How can a small helical protein recognize a surface where aromatic rings lie among charged side chains? Rings offer area to pack against, but nearby polar groups give up water when covered and need partners in return. The target is a Lactococcin_972 family bacteriocin from Catellatospora, possibly a single domain of the protein.

Target sequence: MEKKSFFARAGLALLAGGILAAGSVSAASAAGEYRTWPNGGGYVAVSGYGSQVNGNGQWRPYDTGSGPRSYLDANVWYTNADDHKKYAHFWTQFNTYGAWNSYDDAETGHSSTTSASWLYANTGLNLTASNQFRAEARVCLDVPYRTDPCSGWAYSASSYWS

Starting binder: MEEEEKEKEEALEEAKEELEEALKKLEEVEESEESDPSEKSNAYRSVFEAADYYKKVVLKVKGKDTDELLKKVLKQKEIYKEKAREYAKR

Structures and outcomes here are computed, not measured: each change in binding is a structure prediction model's judgment of that variant's interface.

On the target, the strands present Trp91, Phe94 and Tyr103 along with acidic Asp104, Asp105, Glu107 and Glu136, while a loop runs from Asp142 to Asp148. The binder lays its second and third helices against the strands, and its first and second meet the loop. Every edit is to the binder, and each variant is built on and compared with the current lead, initially the starting design.

The first variant has leucine in place of Ser41 and alanine in place of Lys89, and is predicted to strengthen binding greatly. On helix 2, the serine's hydrogen bond to the backbone of target Ser102 gives way to leucine packing against target Asn101. Position 89, previously without a steady contact, now grazes the target, and binder Ala88 and Arg90 pick up packing on target Phe94 and Tyr97. Broader packing may outweigh the lost bond. This becomes the current lead.

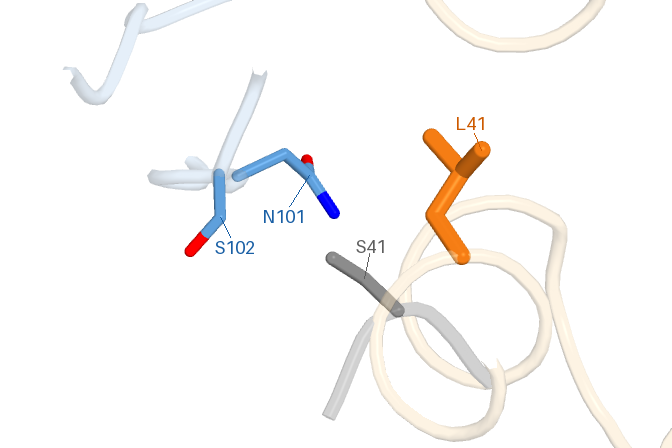
Leucine in place of Ser41 beside target Asn101 and Ser102, with the old side chain gray, the new one orange and target residues blue. Each close-up shows one of several predicted models, with close polar atoms joined by dashes; some don't hold up in repeat predictions, and the text doesn't count them.

Next come tyrosine in place of both Ala11 and Phe48, threonine in place of Tyr53 and isoleucine in place of Tyr87. Together they are predicted to be very helpful. Tyrosine can both pack and hydrogen bond: Tyr11 on helix 1 does both with target Arg146, while Tyr48 keeps its packing on target Trp91 and bonds to Asp105. Thr53 and Ile87 touch less than their predecessors. The binder also shifts, bringing its Lys60 into a salt bridge with target Asp148, so no edit can take sole credit. All four are carried forward.

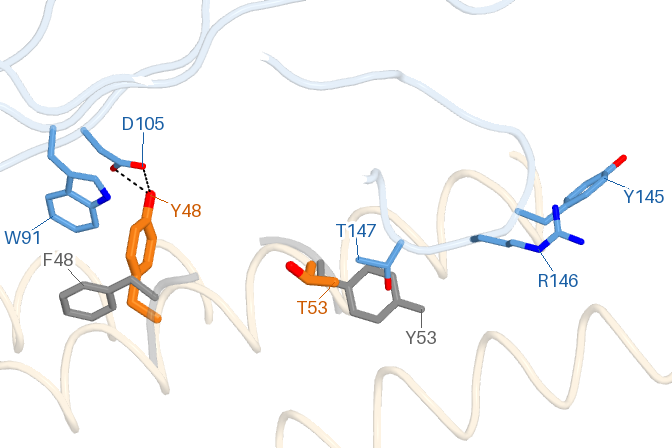
Threonine in place of Tyr53 and tyrosine in place of Phe48, with target Trp91, Asp105, Tyr145, Arg146 and Thr147.

Tyrosine in place of Glu49, isoleucine in place of Lys60 and glutamine in place of Lys77 are predicted to weaken binding severely. The model cannot place this variant with confidence, so only the old contacts can guide us. Glu49 hydrogen bonds to target Trp91, Lys60 pairs with target Asp148, and Lys77 on helix 3 with target Asp104 and Asp105. Removing positive charge opposite these acids is a plausible cause. The current lead stands.

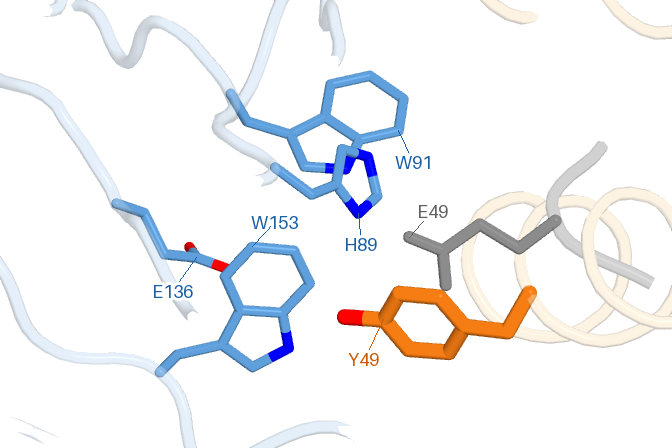
Tyrosine in place of Glu49, overlaid on the earlier pose near target Trp91, Glu136 and Trp153.

With isoleucine in place of Ser38, lysine in place of Arg45 and arginine in place of Lys56, the variant is predicted to bind far more weakly and is dropped. No reliable arrangement emerges, although the charges are preserved. In the current lead, Ser38 only brushes target Asn101 and Lys56 pairs with target Glu107. Arg45 packs on target Trp91, hydrogen bonds to Ser102 and pairs with Glu136, a combination that lysine, lacking the flat guanidinium group, may struggle to reproduce.

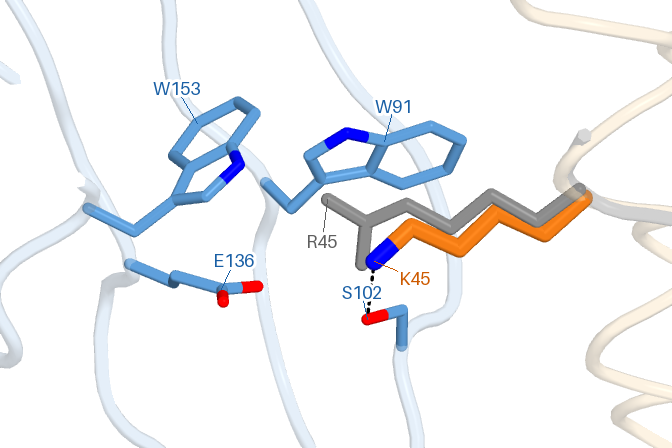
Lysine in place of Arg45, with target Trp91, Ser102, Glu136 and Trp153.

Phenylalanine in place of Tyr48, serine in place of Lys60 and glycine in place of Tyr80 are predicted to be very harmful. Phe48 still packs on target Trp91 but has no hydroxyl for Asp105. Ser60 touches target Tyr145 but loses the Asp148 salt bridge and the hydrogen bonds to the loop backbone. Gly80 gives up the tyrosine's contacts with target Trp91, Ser102 and Tyr103, and may also loosen helix 3. The binder shifts, and the edits are discarded.

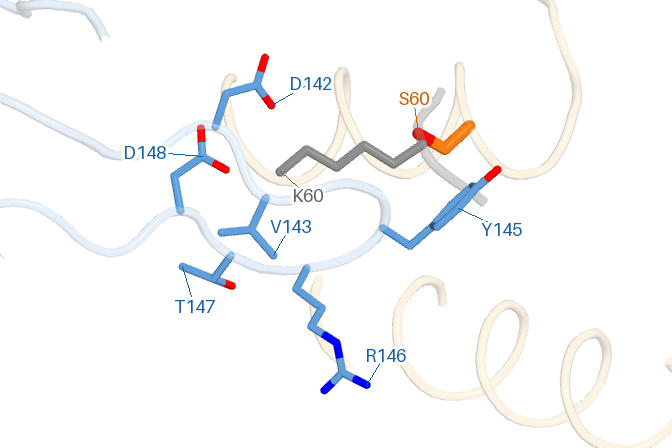
Serine in place of Lys60, beside target Asp142, Val143, Tyr145, Arg146 and Asp148.

Aspartate in place of Thr53, lysine in place of Leu74 and glutamine in place of Arg90 are predicted to strengthen binding. Asp53 packs on target Thr147 as threonine did, and position 74 still has no steady partner. At the binder's tail, Gln90 turns a glancing contact with target Tyr97 into a backbone hydrogen bond, and binder Ser38 gains a bond to target Asn101. These modest additions may account for the gain. The variant takes over as the current lead.

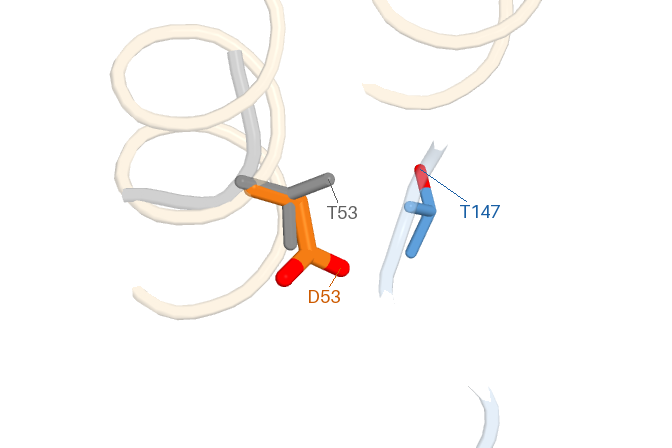
Aspartate in place of Thr53, next to target Thr147.

Now consider glutamine in place of Glu4, aspartate in place of Tyr11 and phenylalanine in place of Arg45. They are predicted to weaken binding sharply, leaving the binder's position uncertain. In the current lead, which stays, Glu4 hydrogen bonds to target Tyr145, and Tyr11 packs on Tyr145 and Arg146. Aspartate offers much less packing surface, and phenylalanine at 45 could cover target Trp91 but cannot satisfy Ser102 or Glu136.

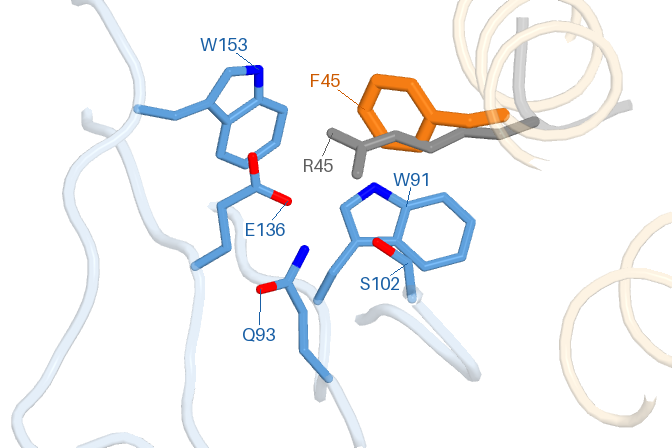
Phenylalanine in place of Arg45, overlaid on the earlier pose with target Trp91, Ser102 and Glu136.

Histidine in place of Leu41, arginine in place of Lys60 and glutamate in place of Ala84 are also predicted to be strongly harmful. The model finds no convincing complex, and the variant is set aside. Leu41 packs on target Asn101 and Ala84 on target Phe94, so both edits put polar groups where hydrocarbon served. Arginine keeps the charge at 60 but changes its shape. Any of these could be responsible.

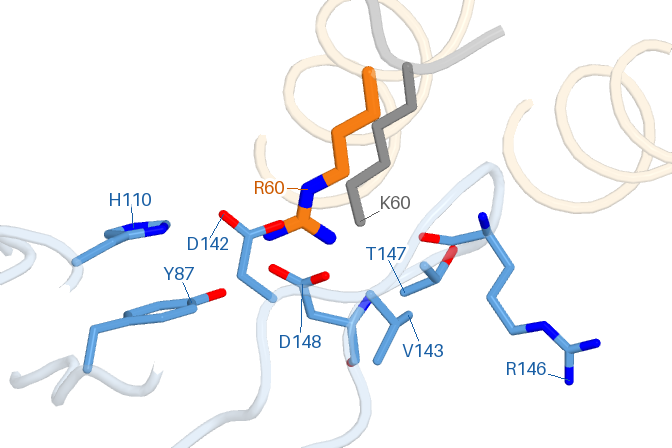
Arginine in place of Lys60, superimposed on the earlier pose near target Asp142, Val143, Arg146 and Asp148.

The next variant carries glycine in place of Ala15, leucine in place of Arg45, asparagine in place of Tyr48 and methionine in place of Ala84. It is predicted to weaken binding greatly and is not kept. With no dependable pose, we can only infer that losing the arginine's polar contacts and the tyrosine's ring undermines the grip around target Trp91. Methionine may crowd target Phe94, while Ala15 had hardly any contact to lose.

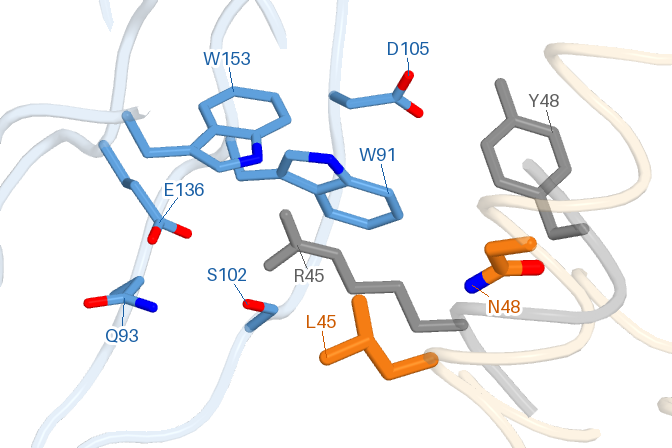
Leucine in place of Arg45 and asparagine in place of Tyr48, with target Trp91, Ser102, Asp105 and Glu136.

Valine in place of Arg45, tyrosine in place of Asp53 and leucine in place of Ala84 are predicted to do great harm, so the current lead remains. Again the placement is uncertain. Valine cannot pair with target Glu136, and the other edits add bulk against target Thr147 and Phe94. The starting design accommodated Tyr53, which casts more suspicion on positions 45 and 84.

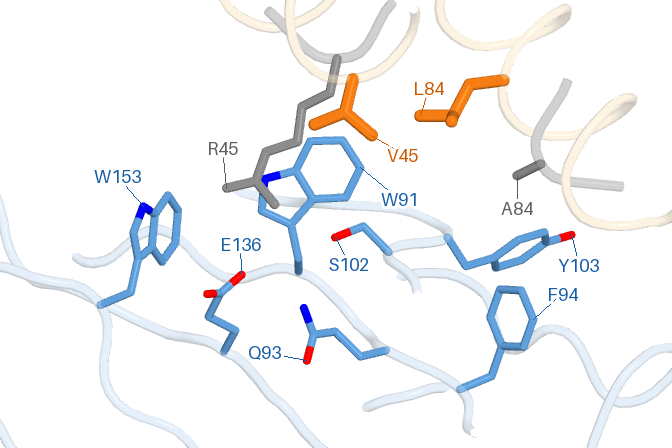
Valine in place of Arg45 and leucine in place of Ala84, with target Trp91, Phe94, Tyr103 and Glu136.

Threonine in place of Asp53 and leucine in place of Lys60 are predicted to weaken binding substantially. Thr53 makes no steady contact here. Leu60 packs on target Pro144 and Tyr145 but cannot replace the lysine's bonds to Asp148 and the backbone of Val143 and Arg146. Since Thr53 served in an earlier lead, the missing amino group is the likelier cause. Neither edit is retained.

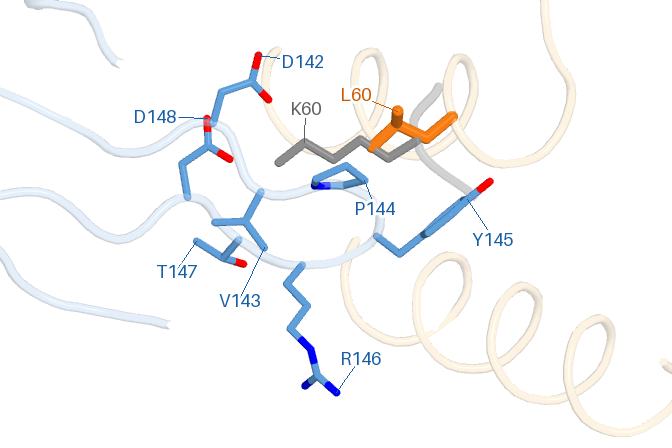
Leucine in place of Lys60, beside the target loop from Asp142 to Asp148.

On helix 3, histidine in place of Lys77, phenylalanine in place of Arg85 and tyrosine in place of Ile87 are predicted to be highly harmful. All the new rings find packing: His77 on target Trp91, Phe85 around target Phe94 and Tyr103, and binder Tyr87 on target Tyr97. However, the salt bridges to target Asp104 and Asp105 from position 77 vanish, as do Arg85's hydrogen bond to Tyr103 and Ala84's packing on Phe94. The added surface apparently cannot compensate, and the current lead holds.

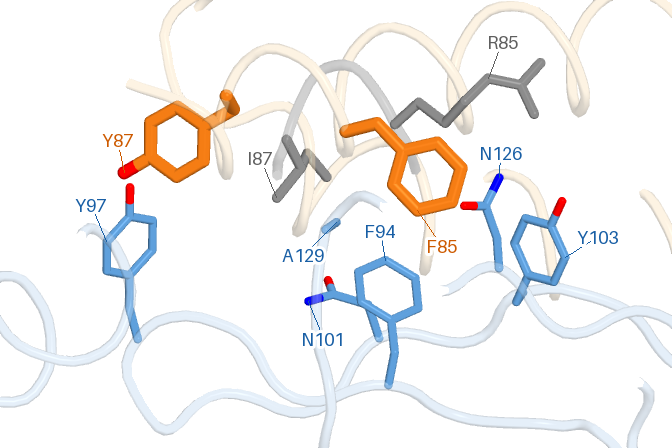
Phenylalanine in place of Arg85 and tyrosine in place of Ile87, with target Phe94, Tyr97, Asn101 and Tyr103.

A variant with histidine in place of Lys56, glycine in place of Lys77, tryptophan in place of Ala84 and leucine in place of Ile87 is predicted to weaken binding drastically. It has no trustworthy pose and is abandoned. The lysines that paired with target Glu107, Asp104 and Asp105 are gone, and tryptophan may not fit where alanine meets target Phe94. Ile87 only skimmed target Asn101, making that edit a weaker suspect.

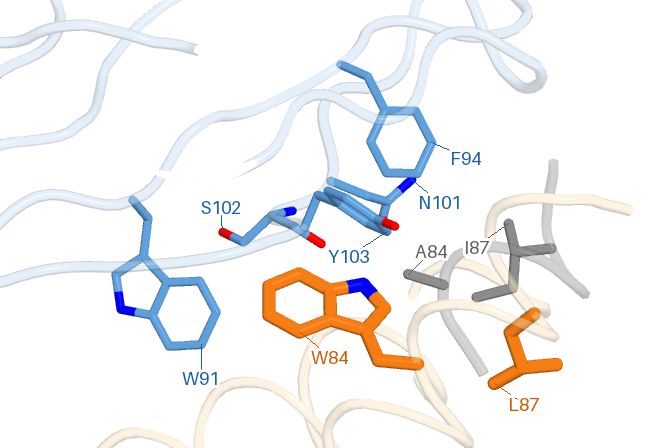
Tryptophan in place of Ala84 and leucine in place of Ile87, overlaid on the earlier pose with target Phe94, Asn101 and Tyr103.

Histidine in place of Glu49, tyrosine in place of Arg85 and phenylalanine in place of Ala88 are predicted to weaken binding. His49 preserves the hydrogen bond to target Trp91 and adds packing on Trp153, while Phe88 reaches target Phe94, Thr96 and Asn101. Yet Tyr85 loses the bond to target Tyr103, and binder Ser38 and Ala84 lose their contacts. Larger rings may disturb the neighboring fit. The current lead is unchanged.

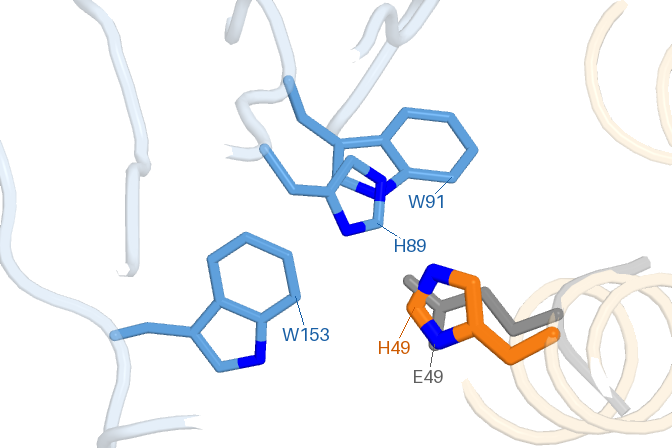
Histidine in place of Glu49, with target His89, Trp91 and Trp153.

Asparagine in place of Glu4, aspartate in place of Glu49, tyrosine in place of Lys60 and leucine in place of Val61 are predicted to be severely harmful, and are left behind. The model cannot settle on a complex. Shorter side chains at 4 and 49 may fall short of target Tyr145 and Trp91. Tyrosine removes the charge facing target Asp148, and leucine adds bulk where Val61 packs on Tyr145.

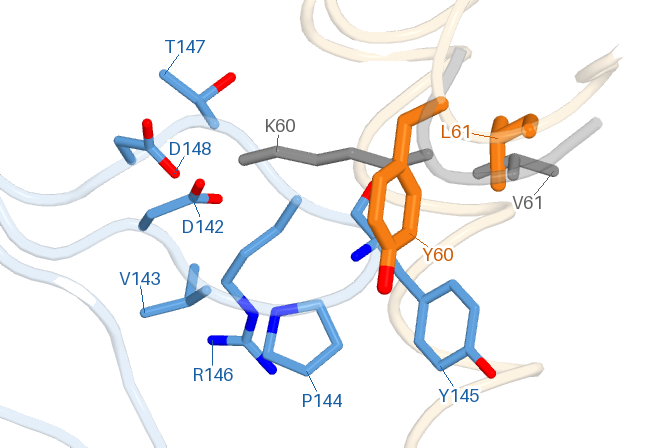
Tyrosine in place of Lys60 and leucine in place of Val61, superimposed on the earlier pose beside target residues Asp142 to Asp148.

Arginine in place of both Lys8 and Lys60, with phenylalanine in place of both Tyr48 and Asp53, is predicted to weaken binding greatly. Arg8 and Phe53 keep the packing on target Tyr145 and Thr147, and Arg60 pairs with both target Asp142 and Asp148. Against this, Phe48 loses the bond to target Asp105, binder Glu4 and Val57 lose their loop contacts, and position 60 no longer bonds to the backbone of target Arg146. With gains as well as losses, the contacts do not fully explain so large a drop. The current lead stays.

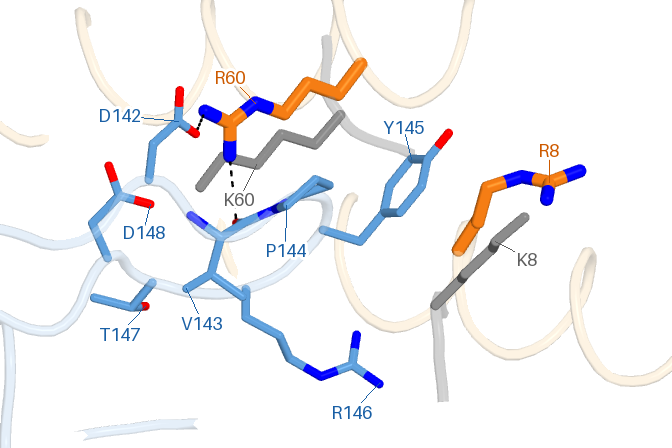
Arginine in place of Lys60 and of Lys8, beside the target loop from Asp142 to Asp148.

Alanine in place of Val47, valine in place of Tyr80 and lysine in place of Arg85 are predicted to be helpful. Position 47 has no steady target contact either way. Val80 keeps the packing on target Trp91 but gives up Ser102 and Tyr103, Lys85 packs on Tyr103 where arginine hydrogen bonded, and binder Ile87 settles against target Asn101. Smaller side chains may let helix 3 seat better, though the contacts alone do not show why. These edits are kept.

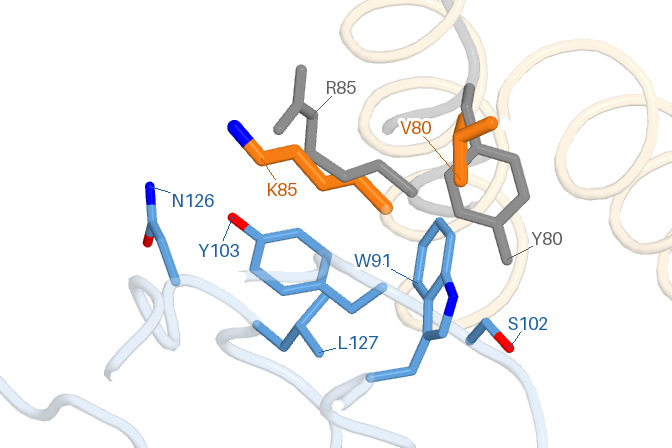
Valine in place of Tyr80 and lysine in place of Arg85, with target Trp91, Ser102 and Tyr103.

This last variant is the best overall, with a confidently modelled interface and far stronger predicted binding than the start.

Final binder: MEEEEKEKEEYLEEAKEELEEALKKLEEVEESEESDPSEKLNAYRSAYEAADDYKKVVLKVKGKDTDELLKKVKKQKEIVKEKAKEIAAQ

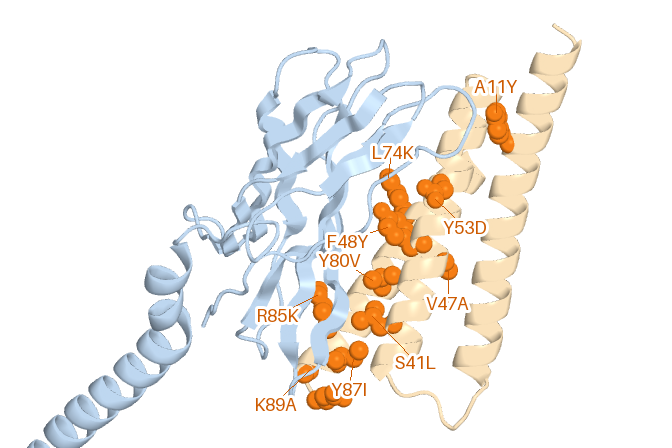
The final complex, with the target pale blue, the binder pale orange and side chains that differ from the start as orange spheres.

What does this target want? Because edits always came in groups, the lessons are inferences from patterns. Around target Trp91, the predictions favor side chains that both pack and make polar bonds: arginine at binder position 45, reaching Ser102 and Glu136, tyrosine at 48, reaching Asp105, and glutamate at 49. They favor lysines at 56, 60 and 77 opposite the target's acids, with Lys60 also bonding to the loop backbone. Every variant that replaces Arg45, Lys56, Lys60 or Lys77 fares much worse, even when the charge is kept.

Elsewhere, the predictions favor binder Tyr11 against the target's Tyr145 loop, Leu41 against target Asn101, and compact nonpolar residues along helix 3: Val80 on target Trp91, and Ala84, Ile87 and Ala88 on target Phe94. They argue against enlarging position 84, removing the hydroxyl at 48, or trading salt bridges for extra packing.